A nanobody against an Endozoicomonas MATH domain

An aspartate on a strand of the target stood out at this site, an acidic residue beside a largely hydrophobic patch of isoleucines and phenylalanines. The target was a MATH domain-containing protein from Endozoicomonas, possibly just one domain of it, and the binder was a nanobody. Every structure and outcome here was computed, and none was tested experimentally.

Target: MKVWRFKILVGYCFALFANLLLSSDGFAFSDTEKRITSLKLMMHAKVSTLKHHNVRLLWKIEGYTQKMLDAITGRKTAIYSPPIYTSPFGYQFRAKLYLNGDGLGQGTHLSLFFVLMKGDYDEFLPWPFQKKITMTLIDQANAGNVTDAFFSDPCSSSFQKPVSDMNIAIGIPTFLPLSTVDKMDNRQFIKDDTLFIQLNVD

Starting nanobody: QVQLVESGGGLVQAGGSLRLSCAASGSTFSNLSVGWYRQAPGKQRDFLAVITYKGETVYADSVKGRFTISRDNAKNTAYLQMNSLKVEDTAVYYCAASEKSLYSVVYWGQGTQVTVSS

In silico complex, binder last:
Amino acid sequence: MKVWRFKILVGYCFALFANLLLSSDGFAFSDTEKRITSLKLMMHAKVSTLKHHNVRLLWKIEGYTQKMLDAITGRKTAIYSPPIYTSPFGYQFRAKLYLNGDGLGQGTHLSLFFVLMKGDYDEFLPWPFQKKITMTLIDQANAGNVTDAFFSDPCSSSFQKPVSDMNIAIGIPTFLPLSTVDKMDNRQFIKDDTLFIQLNVD
Amino acid sequence: QVQLVESGGGLVQAGGSLRLSCAASGSTFSNLSVGWYRQAPGKQRDFLAVITYKGETVYADSVKGRFTISRDNAKNTAYLQMNSLKVEDTAVYYCAASEKSLYSVVYWGQGTQVTVSS
Repeated sequence: MKVWRFKILVGYCFALFANLLLSSDGFAFSDTEKRITSLKLMMHAKVSTLKHHNVRLLWKIEGYTQKMLDAITGRKTAIYSPPIYTSPFGYQFRAKLYLNGDGLGQGTHLSLFFVLMKGDYDEFLPWPFQKKITMTLIDQANAGNVTDAFFSDPCSSSFQKPVSDMNIAIGIPTFLPLSTVDKMDNRQFIKDDTLFIQLNVD
Repeated sequence: QVQLVESGGGLVQAGGSLRLSCAASGSTFSNLSVGWYRQAPGKQRDFLAVITYKGETVYADSVKGRFTISRDNAKNTAYLQMNSLKVEDTAVYYCAASEKSLYSVVYWGQGTQVTVSS
């Protein structure tokens, strides 16, 4: 917490300095005034994101049919979300999805995983990673999402400080049966060849 | 670590039935998904059925309607009820399990022989 408190303090001091310059800078020349305004906007954006308690990755996956074919044939068995941070100075992670399954779910289930990644702020963060990870497949007909969750295991190497770009993926190999992905009562997970995956990190 | 022990294999006449059991220890059983596989000599391992920690089931087309997977969380055991057995069902049958929040690691039992005679 000491290092994190220092980074937060530095961020607040920079925001306060930028605000003081802008408020006292009513007579500033245009180039300098533009730079200060840009810095203030950046700091306000960063402060706003620090107010969020829950980080949510919303992952839009287009081209489902081709990606499923690639998974079945083995050309590309897994796909990755874009990386995202848990907070402006937080942990970096991404989702990993096997459309034709992995492990016990191979050929039968969607297998959905969380991947902790080397992030810019790892030296200032507590380790091991300690969060609840919630995984959701969005029902685009709003009749009922598929949701499951697990807590990070502090003994798992997947939740230690990364020494390479990505830690070993961890998640739910049997997240959802493939037989139900396209088949609906009044739910629709695939629409216009597109699905949505959400990860929440608490 | 999860340990799996299969039982219930043996010799059966074609058209007959067997019930295989898979007893699990070393983890909370309600967090396990359990599957059954088989391997005949000289062939690759075939998927048969899986029952998830939520109780959802998936079957291979080759056994759908003849085999039924189930679980009893109170007994830490999963079952494979095999009906209308055929000579081509002769194989070593393996139980497999995976934990909900683990590295896609699959734990395997030692296998139990099922032999279907004509």

Numbering runs sequentially along each chain rather than by an antibody scheme. Each round made swaps in the parent sequence, the best nanobody up to that point, and was judged against it.

Round 1. Put simply, S104→Y was predicted to make the nanobody stick far less tightly. This CDR3 serine had hydrogen-bonded to the target's D102, whereas the tyrosine variant could not be placed reliably. The ring was probably too large for a short polar contact.

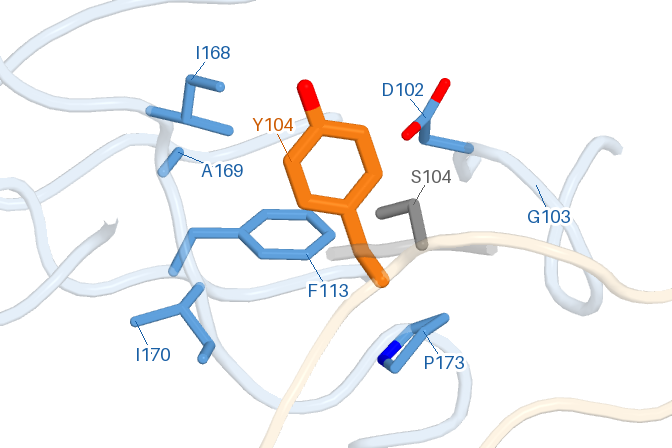
S104→Y near target D102 and G103, with the old side chain gray, the new one orange and target residues blue. Dashes in these pictures mark polar contacts in a single prediction; the text counts only contacts that most of the models share.

Round 2. The Y103→W variant's predicted engagement with the target faded sharply. In CDR3, the tyrosine had rested against target I168 and I170. Tryptophan yielded no dependable complex, which suggested limited room despite the hydrophobic surface.

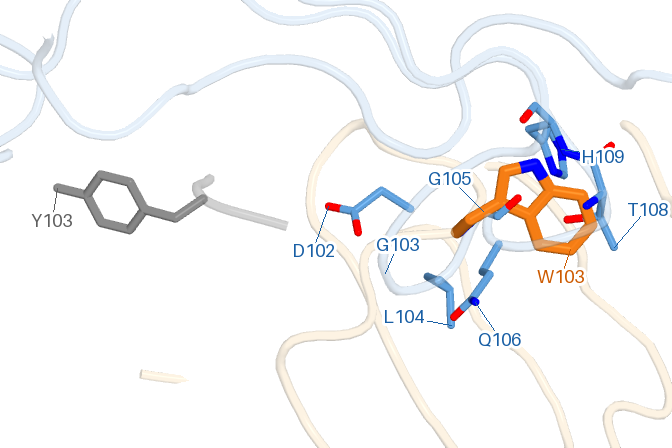
Y103→W overlaid on the parent's pose, near target D102, G103 and L104.

Round 3. The outcome of T52→S with Y103→V was a large predicted gain in binding. In CDR2, the threonine had leaned on target H109, while the serine only grazed target T174. Valine kept both isoleucine contacts. The nanobody's S101 and L102 gained backbone hydrogen bonds with target G171, and its K54 reached the backbone of target F175. Smaller side chains may have let the loops settle closer, though neither swap was tested alone. This became the parent sequence.

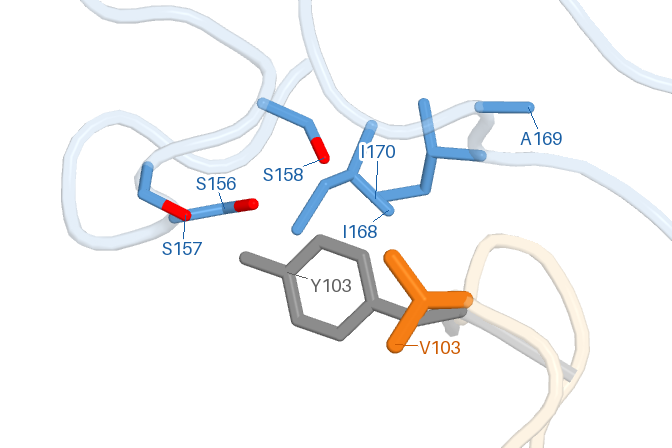
Y103→V beside target I168, A169 and I170.

Round 4. The variant with S33→F and E99→L, modelled with the target, seemed a much weaker binder. The CDR1 serine had hydrogen-bonded to target T174, and the CDR3 glutamate had brushed target G171 and P173. No convincing complex emerged. Replacing the hydroxyl with a ring was a plausible cause, but the leucine could also have contributed.

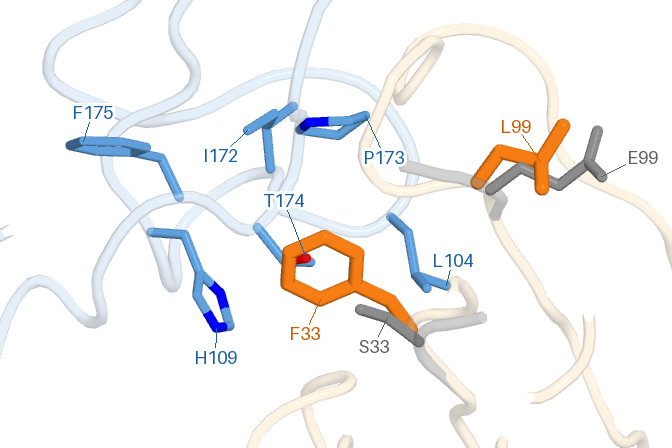
S33→F and E99→L overlaid on the parent's pose, near target P173 and T174.

Round 5. What V58→L with A96→T did, basically, was greatly reduce predicted binding. The CDR2 valine had nestled against target T108 and P177, and the alanine at the base of CDR3 had skimmed target L104. The variant's placement was uncertain, and either enlargement might have disturbed the fit.

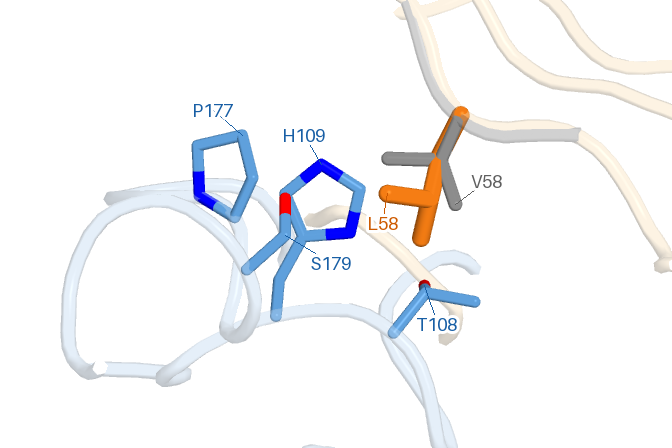
V58→L overlaid on the parent's pose, near target T108 and P177.

Round 6. If K100→R and S101→Y were made in CDR3, binding would probably be badly compromised. Arginine kept the lysine's salt bridge to target D148 and hydrogen bond to the backbone of target A149, but lost contact with target I172. Tyrosine still met target F150 but lacked the serine's backbone bond to target G171. Keeping the charge apparently could not offset a poorer fit.

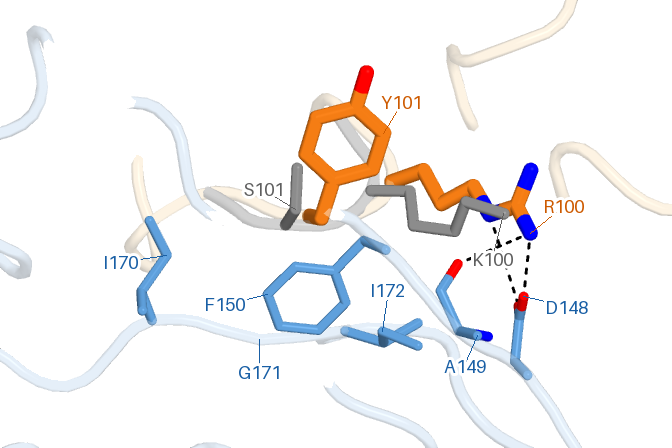
K100→R and S101→Y beside target D148, F150 and G171.

Round 7. Put simply, V103→E was predicted to make the nanobody stick more tightly. Glutamate traded the valine's isoleucine contacts for target K96, F113 and A169, forming a salt bridge with the lysine and a backbone bond with the alanine. The nanobody's L102 took over target I170, while its K54, K100 and S101 lost their respective contacts with target F175, I172 and F150. A flexible side chain with a polar tip seemed to suit this mixed surface. The variant became the parent sequence.

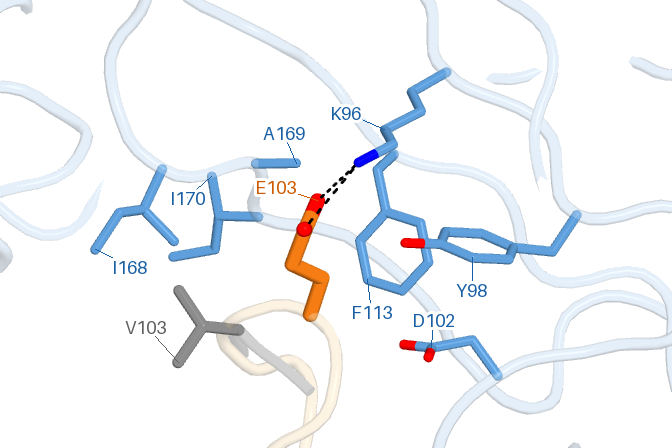
V103→E beside target K96, F113 and A169.

Round 8. With G35→Y and S101→H, predicted engagement fell steeply. The CDR1 glycine had lain at the fringe of target L104, and the serine's backbone had bonded to target G171. No trustworthy arrangement was found, perhaps because one or both rings crowded the interface.

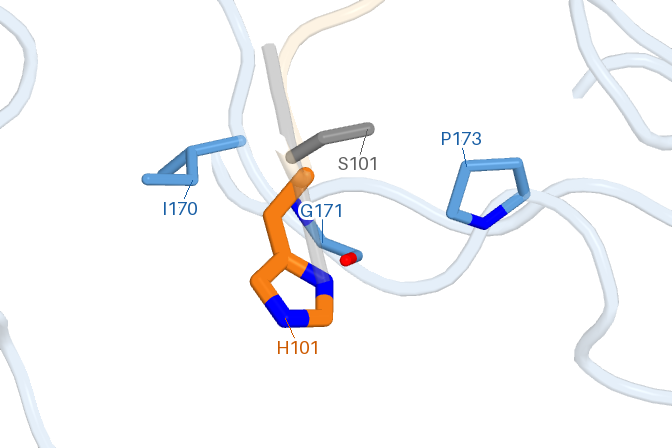
S101→H near target I170, G171 and P173.

Round 9. The outcome of Y53→S was a predicted loss of binding. The CDR2 tyrosine had hydrogen-bonded to target D148 and lain against it and target I172. Serine made no lasting contact, although the nanobody's K54 found the backbone of target T147. A hydroxyl without the ring's reach and surface was apparently insufficient.

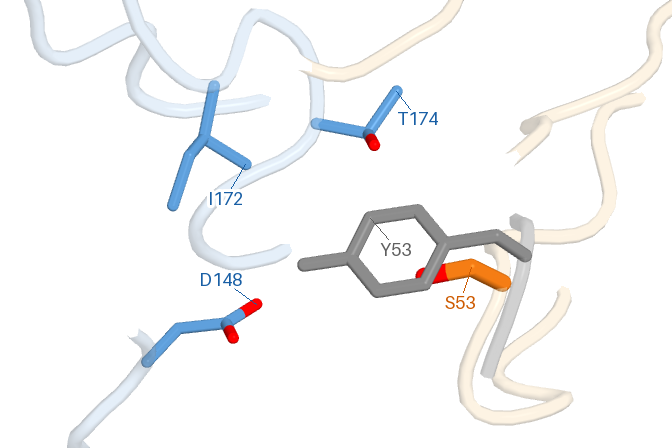
Y53→S near target D148 and I172.

Round 10. Modelled with A96→Y and S101→G, the nanobody seemed a weaker binder. Tyrosine pressed more fully on target L104 than alanine had, and glycine kept the backbone bond to target G171. The nanobody's V50 and K100 gained contact with target H109 and I172, but its V106 left target L104 and its L102 left target I170. The ring may have displaced a neighbour, or glycine may have loosened the loop.

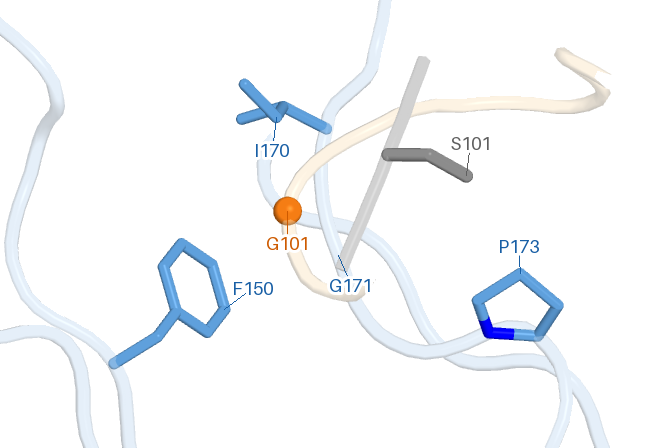
S101→G near target F150, I170 and G171.

Round 11. Together, K100→E and S104→D sharply reduced predicted binding. Glutamate touched target F150, as the lysine did in this parent. Aspartate kept a backbone bond to target D102 but replaced the serine's side-chain hydrogen bond with a close approach of like charges. The nanobody's L102 also lost target I170. Repulsion was a likely cause, possibly from target D148 as well.

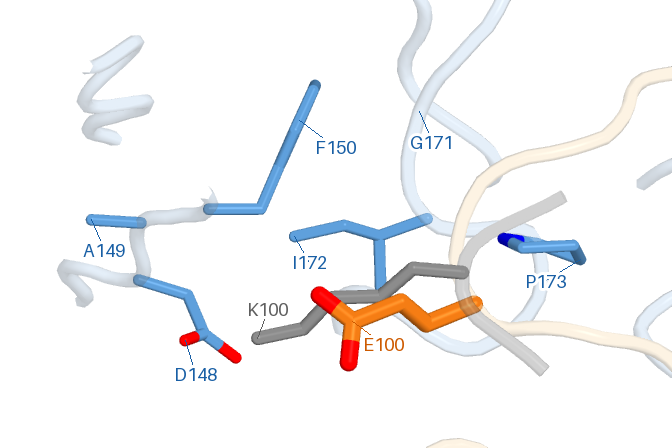
K100→E near target D148, A149 and F150.

Round 12. If S52→Q and K54→Y were made in CDR2, binding would probably suffer severely. The serine had only grazed target T174, while the lysine had formed a salt bridge with target D148. The variant had no credible docking position, which could have reflected lost charge, added bulk or both.

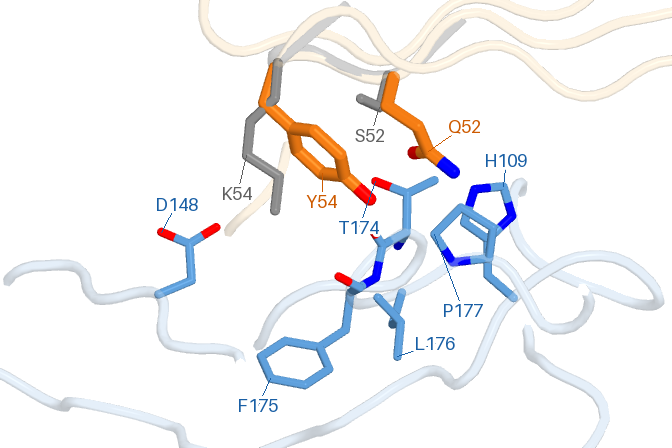
S52→Q and K54→Y overlaid on the parent's pose, near target D148, T174 and F175.

Round 13. A97→L was predicted to make the nanobody hold on far less tightly. Near the base of CDR3, both residues scarcely reached target L104. The nanobody's E103 gained contact with target Y98 and its E56 lost target P177, but these small shifts did not explain so large a drop.

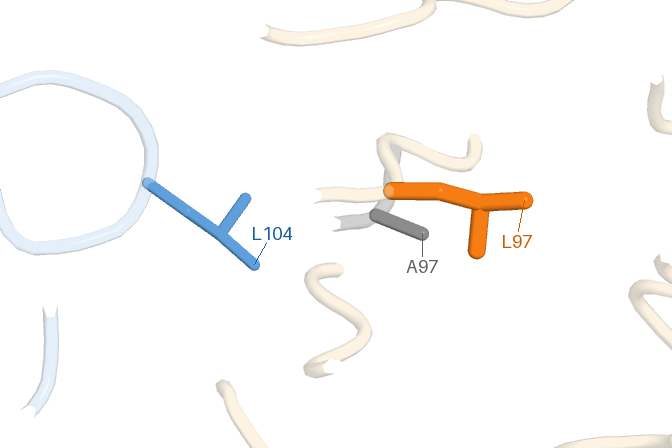
A97→L near target L104.

Round 14. The S98→R variant's engagement with the target likely faded a great deal. This CDR3 serine had sat against target L104, and arginine left the complex poorly defined. A long, charged side chain probably did not fit beside that leucine.

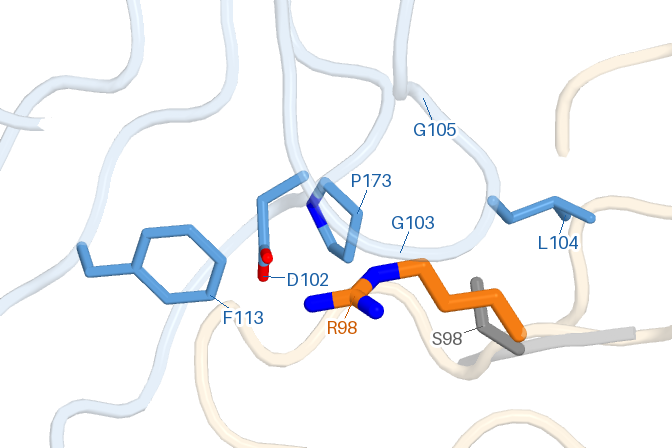
S98→R overlaid on the parent's pose, near target G103 and L104.

Round 15. The outcome of V58→Y with S104→R was a large predicted loss of binding. The valine had touched target T108, H109 and P177, and the serine had hydrogen-bonded to target D102. No reliable complex formed, even with a positive charge available for that aspartate. Both positions had fared badly with larger residues before, so crowding was plausible.

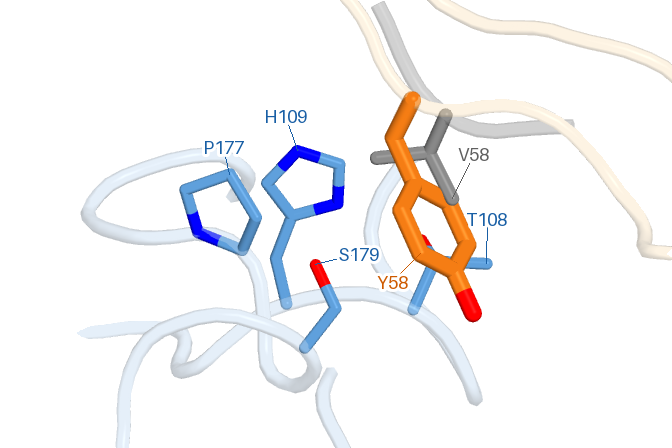
V58→Y near target T108, H109 and P177.

Round 16. The L102→S variant, modelled with the target, seemed a stronger binder. This CDR3 leucine had covered target I168 and I170, whereas serine made the backbone bond to target G171 in place of the nanobody's S101, which returned to target F150. The nanobody's E103 gave up its salt bridge with target K96 and hydrogen-bonded to target S156. Its K54 exchanged target D148 for the backbone of target F175. Removing bulk may have let CDR3 reseat, and this became the parent sequence.

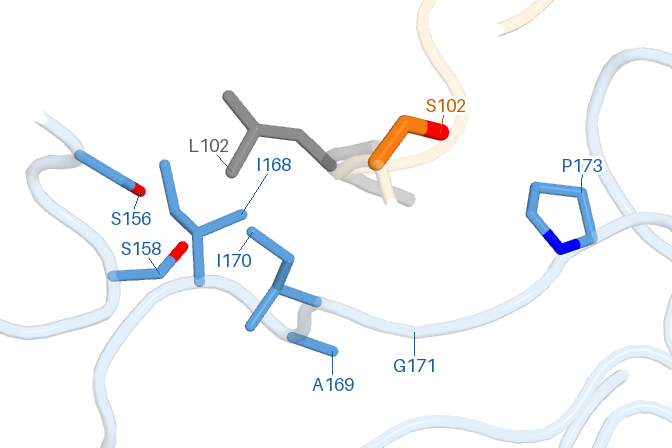
L102→S near target I168, I170 and G171.

Round 17. What S33→D with V50→P did was cut predicted binding heavily. Aspartate kept the hydrogen bond to target T174 and also touched target L104. In CDR2, proline lost the valine's contact with that leucine and only brushed target H109. The nanobody's K54 and E103 regained their salt bridges, but its K100 and Y53 lost contacts with target D148, and K54 left target F175. Charge beside the leucine or a proline-distorted backbone could have been responsible.

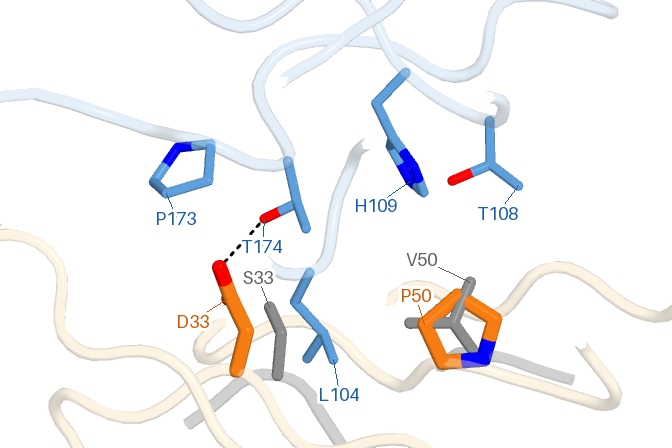
S33→D and V50→P near target L104, H109 and T174.

The best design came from round 16 and carried T52→S, L102→S and Y103→E. Its interface was modelled with confidence, and it was predicted to bind far better than the starting nanobody.

Final nanobody: QVQLVESGGGLVQAGGSLRLSCAASGSTFSNLSVGWYRQAPGKQRDFLAVISYKGETVYADSVKGRFTISRDNAKNTAYLQMNSLKVEDTAVYYCAASEKSSESVVYWGQGTQVTVSS

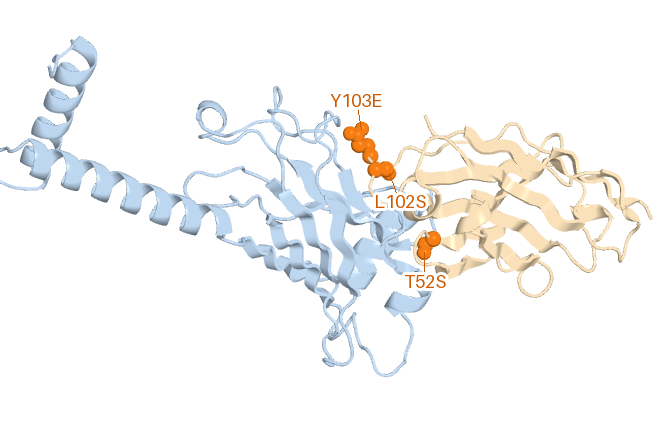
The final complex, with the target pale blue, the nanobody pale orange and the changed side chains as orange spheres.

The predictions favored a compact CDR3 whose backbone bonded to target G171, with serines at nanobody positions 101 and 102. Beside them, a glutamate at 103 lay across target I168 and I170 and hydrogen-bonded to target S156 and S158. Target D148 was well served by the nanobody's long, positive K100 and by Y53, whose ring also covered target I172. The nanobody's K54 bonded to the backbone of target F175.

Elsewhere, small hydroxyl side chains at nanobody positions 33 and 104 suited target T174 and D102. The nanobody's modestly sized V50, S98 and V106 surrounded target L104, while its F47, E56 and V58 covered the surface at target T108 and P177.

The predictions disfavored shortening the nanobody's Y53 and adding bulk at its positions 97, 98 and 104, or tryptophan at 103. Paired swaps argued less conclusively against enlarging positions 33, 35, 52, 58, 96 and 101, and against placing acids near the target's aspartates. Overall, close fit and backbone hydrogen bonding appeared to matter more than extra salt bridges.